The binder covered a largely helical surface of a HigA2-like helix-turn-helix domain-containing protein from Alteromonadales. No binding was measured; all structures and effects described here were computational predictions.

Target sequence: MGVRKIDIYKDAIIYEEKLKIDLMKFINSVCKERELSQKEIGEILKVKQPRVSDLQKLKSVHFSITILHRMSYVLGYREKKSERGLNLVKI

Starting binder sequence: MSIEEILEKIRGKLNPDSEPYRRFMEIISRLNSRDFEGSAAIVLVKHRLSNLLTFLKETKPEDITDDILLDLIDDIMAGLRAAEAELQ

Computed backbone of the complex, before any changes:
């Protein structure tokens, strides 16, 4: 296992955090478009208000990619598998 | 901070009677069962461990739920499985 494999994982970590931020921005934009209060968001996503605040403040370190995809699913979106990668589409 | 130091700090912040603690102890056990030195994927495991520790430090205890902890711990386990596959 050479230095290049380690460099690939460091790049993947940076990319993972960027993906989380983009997904969080998408989730926040859907909630804003639907004019949901923090209380309503918490009820829909089944999380408490501090968790909603973390989401709105884009605290990506507090979330996994997996949980963010589940939140998108609860909001009525699912991953679309394609050659270009994963996209979110309305269910 | 070393992986061992991060693990010790996380363990000390988890409720030992909880499912997240039991799942986290599985991660410790698997990390101790073999040498991951030279695994590039262990960098991802360390990153996700650091994220869990940061979450624990920044979040009031009453706002830390088992569901959140299990989601974060499952993410660490996925990284560990990748590191294990790399060493096969």
């Amino acid at each position: 296992m050479g230095v290049r494999k380690i460099d690939i994982y460091k790049d993947a970590i940076i990319y993972e955090e960027k993906l989380k931020i983009d997904l969080m921005k998408f989730i926040n934009s859907v909630c804003k478009e639907r004019e949901l209060s923090q209380k309503e968001i918490g009820e829909i996503l089944k999380v408490k208000q501090p968790r909603v605040s973390d989401l709105q403040k884009l605290k990506s370190v507090h979330f996994s990619i997996t949980i963010l995809h589940r939140m998108s699913y609860v909001l009525g979106y699912r991953e679309k598998k394609s050659e270009r990668g994963l996209n979110l589409v309305k269910i | 901070m070393s992986i061992e130091e991060i693990l010790e700090k996380i363990r000390g912040k988890l409720n030992p009677d909880s499912e997240p603690y039991r799942r986290f102890m599985e991660i410790i056990s698997r990390l101790n069962s073999r040498d991951f030195e030279g695994s590039a994927a262990i960098v991802l495991v360390k990153h996700r461990l650091s994220n869990l520790l940061t979450f624990l430090k920044e979040t009031k205890p009453e706002d830390i739920t088992d569901d959140i902890l299990l989601d974060l711990i499952d993410d660490i386990m996925a990284g560990l499985r990748a590191a294990e596959a790399e060493l096969q």

The binder's helix 3 ran from target K5, I6 and Y9, past I13, E16 and E17, to V61 and H62. Its helix 4 lay against target R51, F63, S64 and I67. All mutations were in the binder, and each variant was compared with the incumbent, the best design so far.

Introduced into the binder, R48M/D63T severely compromised predicted affinity. R48 had formed a salt bridge with target E16, while loop residue D63 had rested against target P50. No reliable complex emerged, so the lost charge pairing, which methionine cannot supply, was only a possible cause.

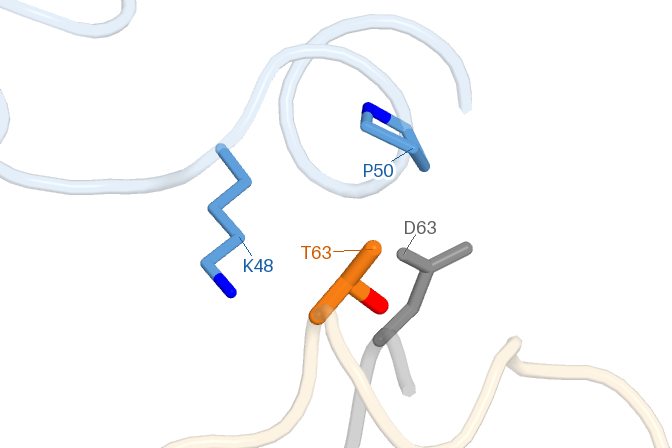
D63T beside target K48 and P50, with the old side chain gray, the new one orange and target residues blue. Only one of the repeated predictions is pictured each time, with dashes for its possible hydrogen bonds; the discussion ignores those that don't recur across predictions.

Given N51F/I68Q, the variant was expected to bind far more weakly than the incumbent. N51 had hydrogen-bonded to target E17 and touched V61, and I68 had leaned on target R51. Phenylalanine cannot replace that hydrogen bond, but the new placement was too uncertain to interpret.

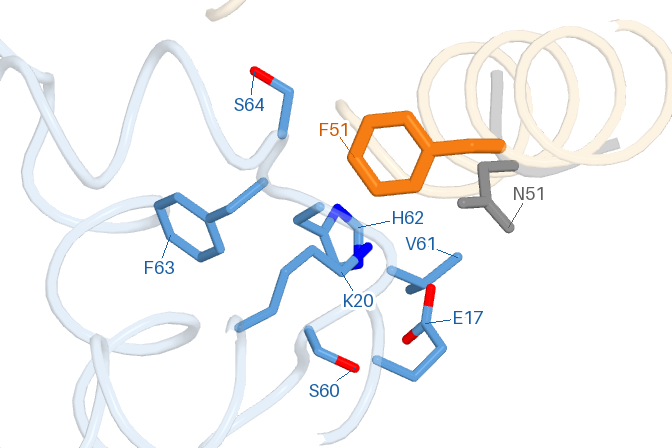
N51F with target E17, K20 and S60 to S64.

With L14I/A40G, predicted affinity stayed about where it was, and the incumbent remained. Position 14 lay outside the interface. Glycine gave up most of A40's packing against target K5, I6 and Y9, a loss perhaps offset by a new hydrogen bond from binder D71 to the target S64 backbone.

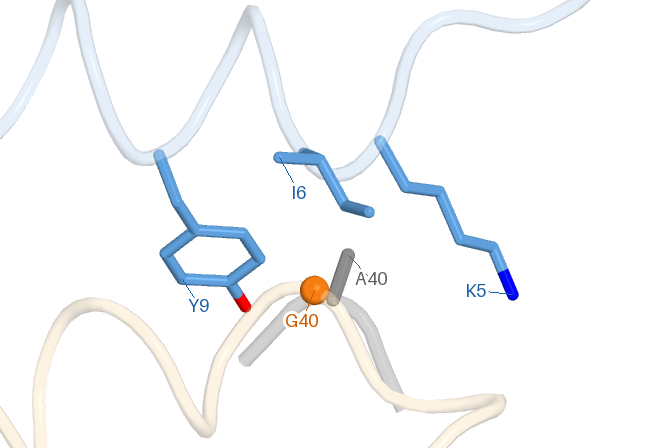
A40G with target K5, I6 and Y9.

For A40I/H47M, the computed verdict was a large loss. Isoleucine added branched bulk against the target's first helix, while methionine removed the ring that had touched target I13 and hydrogen-bonded to E17. Without a dependable pose, neither could be singled out.

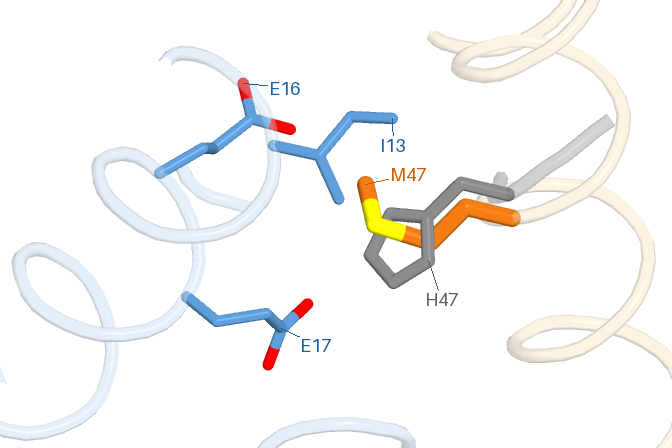
H47M with target I13, E16 and E17.

Variant E58D/I68V reached approximate parity in predicted affinity and was not retained. The shorter aspartate lost the hydrogen bond to target H62, suggesting that this bond was dispensable. Valine still met target R51, and binder T65 gained contact with target K48.

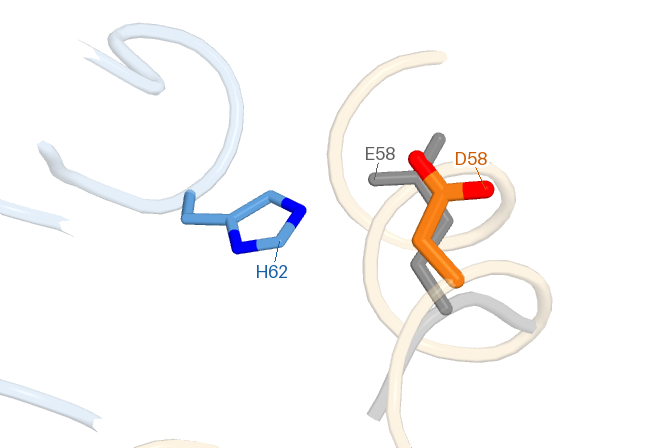
E58D with target H62.

There was reason to expect much weaker binding from H47W/E58L. Hydrophobic side chains replaced the hydrogen-bond partners of target E17 and H62, and the binder found no credible position. Since E58D had been tolerated, the bulky tryptophan was the likelier cause, although leucine could not be cleared.

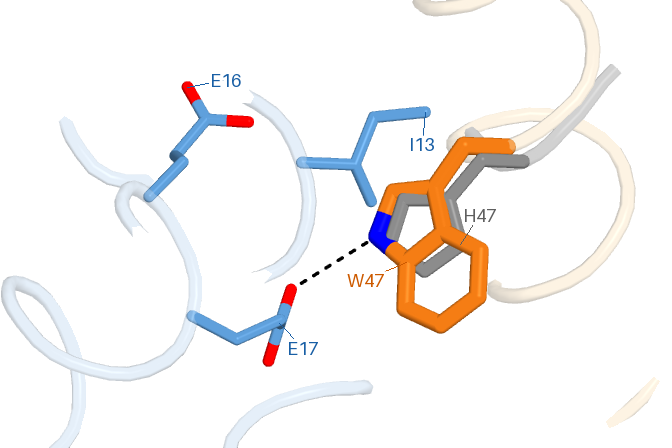
H47W with target I13, E16 and E17.

Introducing A40S/F55Y lowered predicted affinity. Tyrosine kept the contact with target H62, but serine only grazed target Y9. Binder A41 also left Y9, while V43 reached it and L44 met target A12. A hydroxyl may have suited this largely nonpolar patch poorly, though tyrosine's effect was not separated.

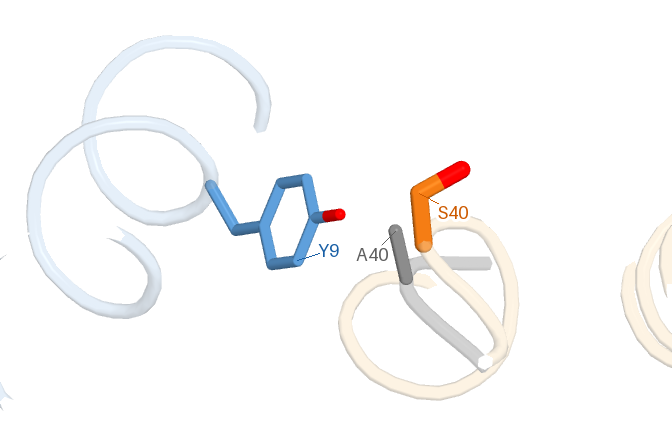
A40S with target Y9, the old binder being laid onto the new pose.

Given R48L/N51D, the variant was expected to fall far short of the incumbent, and its pose was unreliable. Leucine removed the positive partner of target E16, and aspartate put a negative charge where N51 had bonded to target E17. Both plausibly disfavored this acidic patch.

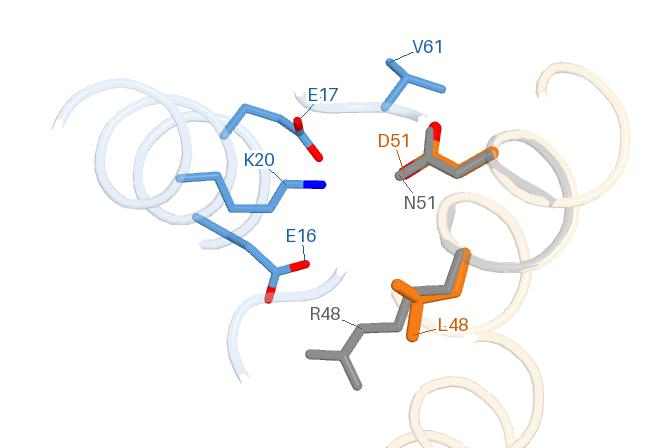
R48L/N51D with target E16, E17, K20 and V61, the variant being laid onto the earlier design's pose.

With A41V/H47Q, predicted affinity fell. Valine preserved the contact with target Y9, whereas glutamine touched target I13 but lost both the packing and the hydrogen bond to E17. Polarity alone was apparently insufficient to replace histidine.

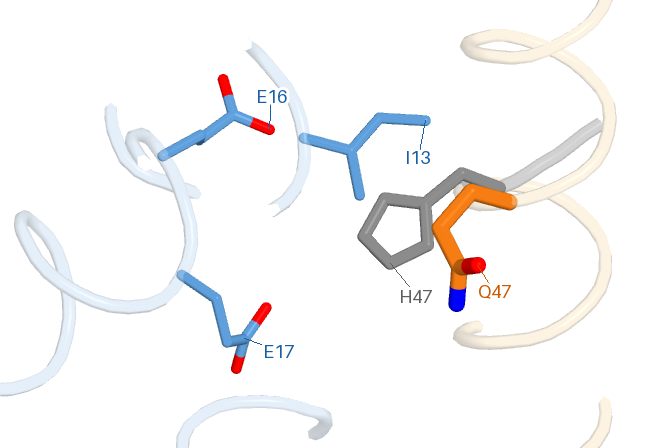
H47Q with target I13, E16 and E17.

The computed verdict on A40P/L44M was a gain, and this variant became the incumbent. Proline kept the contacts with target K5, I6 and Y9. Where L44 had only brushed the target, flexible methionine settled against A12 and I13. Better hydrophobic packing was a likely explanation, although proline may also have contributed.

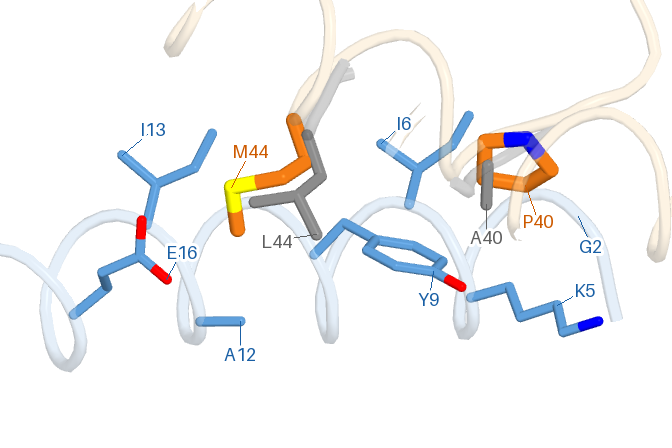
A40P/L44M with target K5, I6, Y9, A12, I13 and E16.

Variant A41I/R48Y showed a large loss of predicted affinity. Isoleucine still touched target Y9, but tyrosine exchanged the salt bridge with target E16 for a neutral hydrogen bond and packing. Binder M44 shifted from target A12 toward Y9, and binder D75 moved away from target S64 and E16. Together with the earlier substitutions at 48, this suggested that the positive charge mattered.

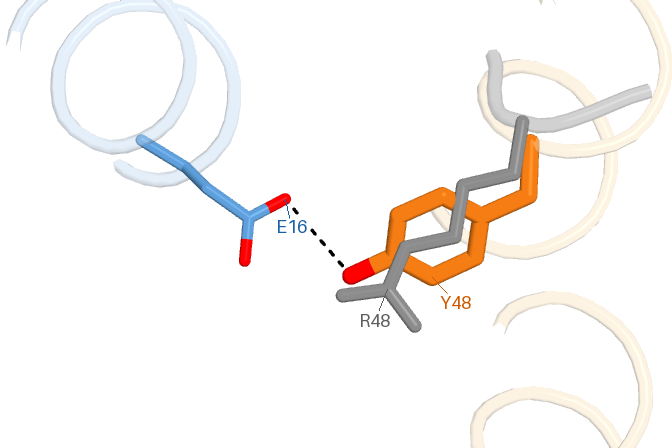
R48Y with target E16.

F55M/L56M was expected to strengthen binding, and both mutations were carried forward. Methionine 55 retained the contact with target H62, while position 56 remained outside the interface. Binder L72 now reached H62, and D71 hydrogen-bonded to the target S64 backbone, so the methionines may have let helix 4 sit more snugly.

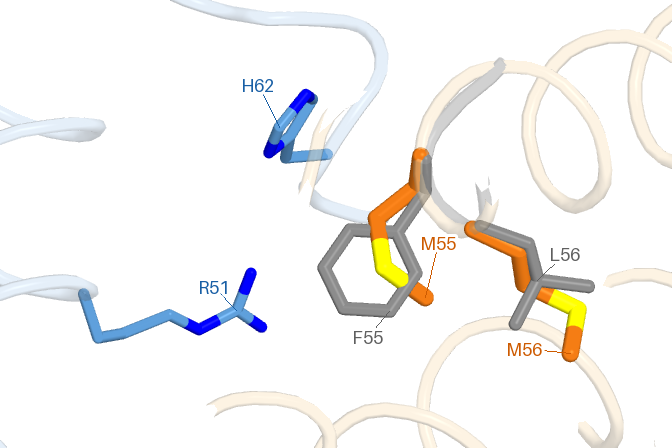
F55M/L56M with target R51 and H62.

Once introduced, P40F/L72F greatly reduced predicted affinity. F40 lay against target I8, Y9 and A12, abandoning K5 and I6, while F72 kept leucine's contacts with target H62, F63 and S64. Despite new contacts along helix 4, including a salt bridge from D71 to target R70, D71 lost its pairing with target R51, and binder A41 and D63 left their partners. The larger rings may have displaced the binder.

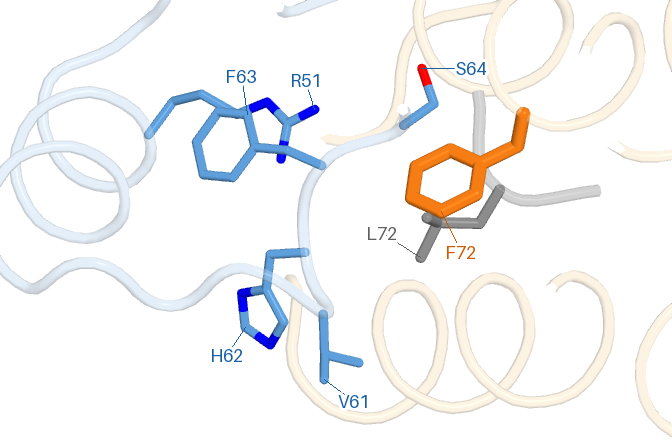
L72F with target R51 and V61 to S64.

Given I76A/G79A, the variant was expected to surpass the incumbent, which it replaced. Neither position touched the target consistently, before or after, so contacts did not explain the gain. Alanine favors helices more than glycine does and might have steadied helix 4.

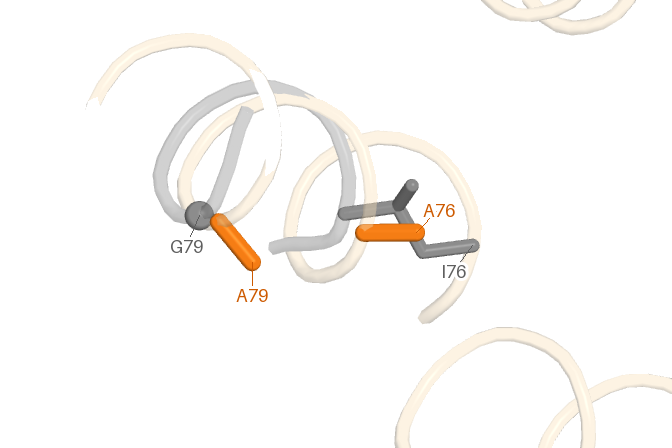
I76A/G79A, with no target residue close enough to be drawn.

With V43W/L72Y, predicted affinity dropped sharply. Tryptophan extended the contact at 43 from target I6 to K10, and tyrosine hydrogen-bonded to the backbone of target V61, H62 and F63. However, binder D71 lost its R51 salt bridge and S64 backbone bond, and D63 left target P50. Added bulk again appeared to disrupt neighboring contacts.

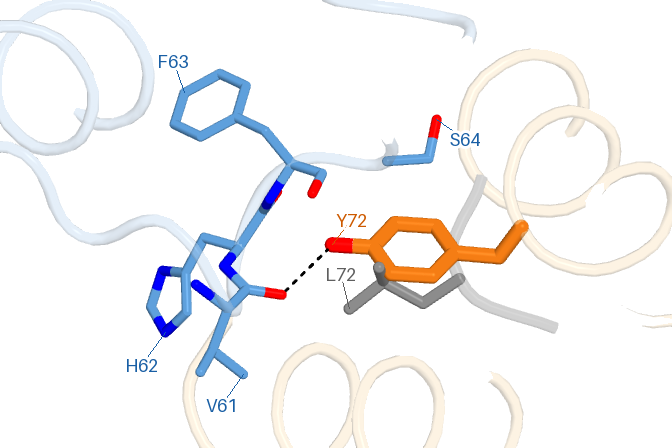
L72Y with target V61 to S64.

For P40G/M55F, the computed verdict was a loss. Glycine only skimmed target I6 and Y9. Phenylalanine still met target H62, but binder L72 no longer did, and D71 lost the R51 salt bridge and S64 backbone bond. Because glycine at 40 had been tolerated earlier, the reversal at 55 was a plausible contributor, though proline's removal may also have mattered.

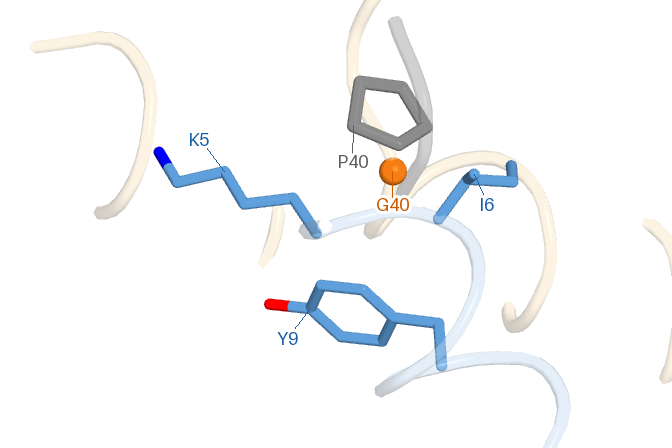
P40G with target K5, I6 and Y9.

The best design combined A40P/L44M/F55M/L56M/I76A/G79A. It was predicted to bind far better than the starting design, with a confidently modelled interface.

Final binder sequence: MSIEEILEKIRGKLNPDSEPYRRFMEIISRLNSRDFEGSPAIVMVKHRLSNLLTMMKETKPEDITDDILLDLIDDAMAALRAAEAELQ

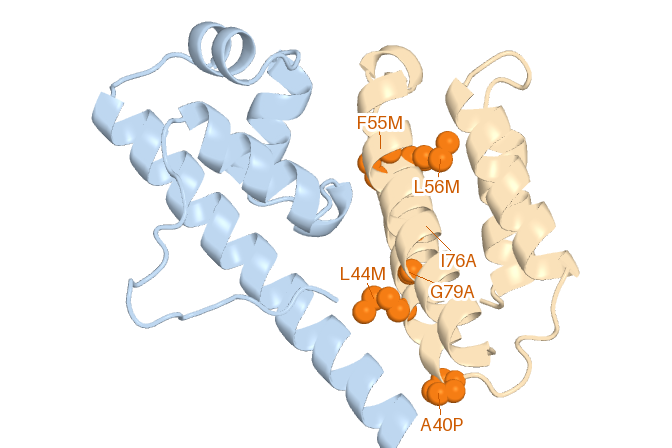
The whole final complex, with the target pale blue, the binder pale orange and side chains differing from the start as orange spheres.

Although mutations were always paired, leaving individual roles inferred, the predictions favored a polar center flanked by closely fitting nonpolar side chains. Target K5, I6, Y9, A12 and I13 were best covered by compact P40, A41 and V43 together with flexible M44. The acidic E16 and E17 called for positively charged R48 and hydrogen bonds from H47 and N51; every variant altering one of these three fared worse.

Around target H62, F63 and S64, the predictions favored M55 and L72, with binder D71 pairing with target R51 and bonding to S64. Positions 58 and 68 tolerated shorter, similar residues, and alanines at 76 and 79 were favored together without touching the target. The changes to avoid were large side chains at 40, aromatics at 72, and hydrophobic or acidic replacements facing the two glutamates.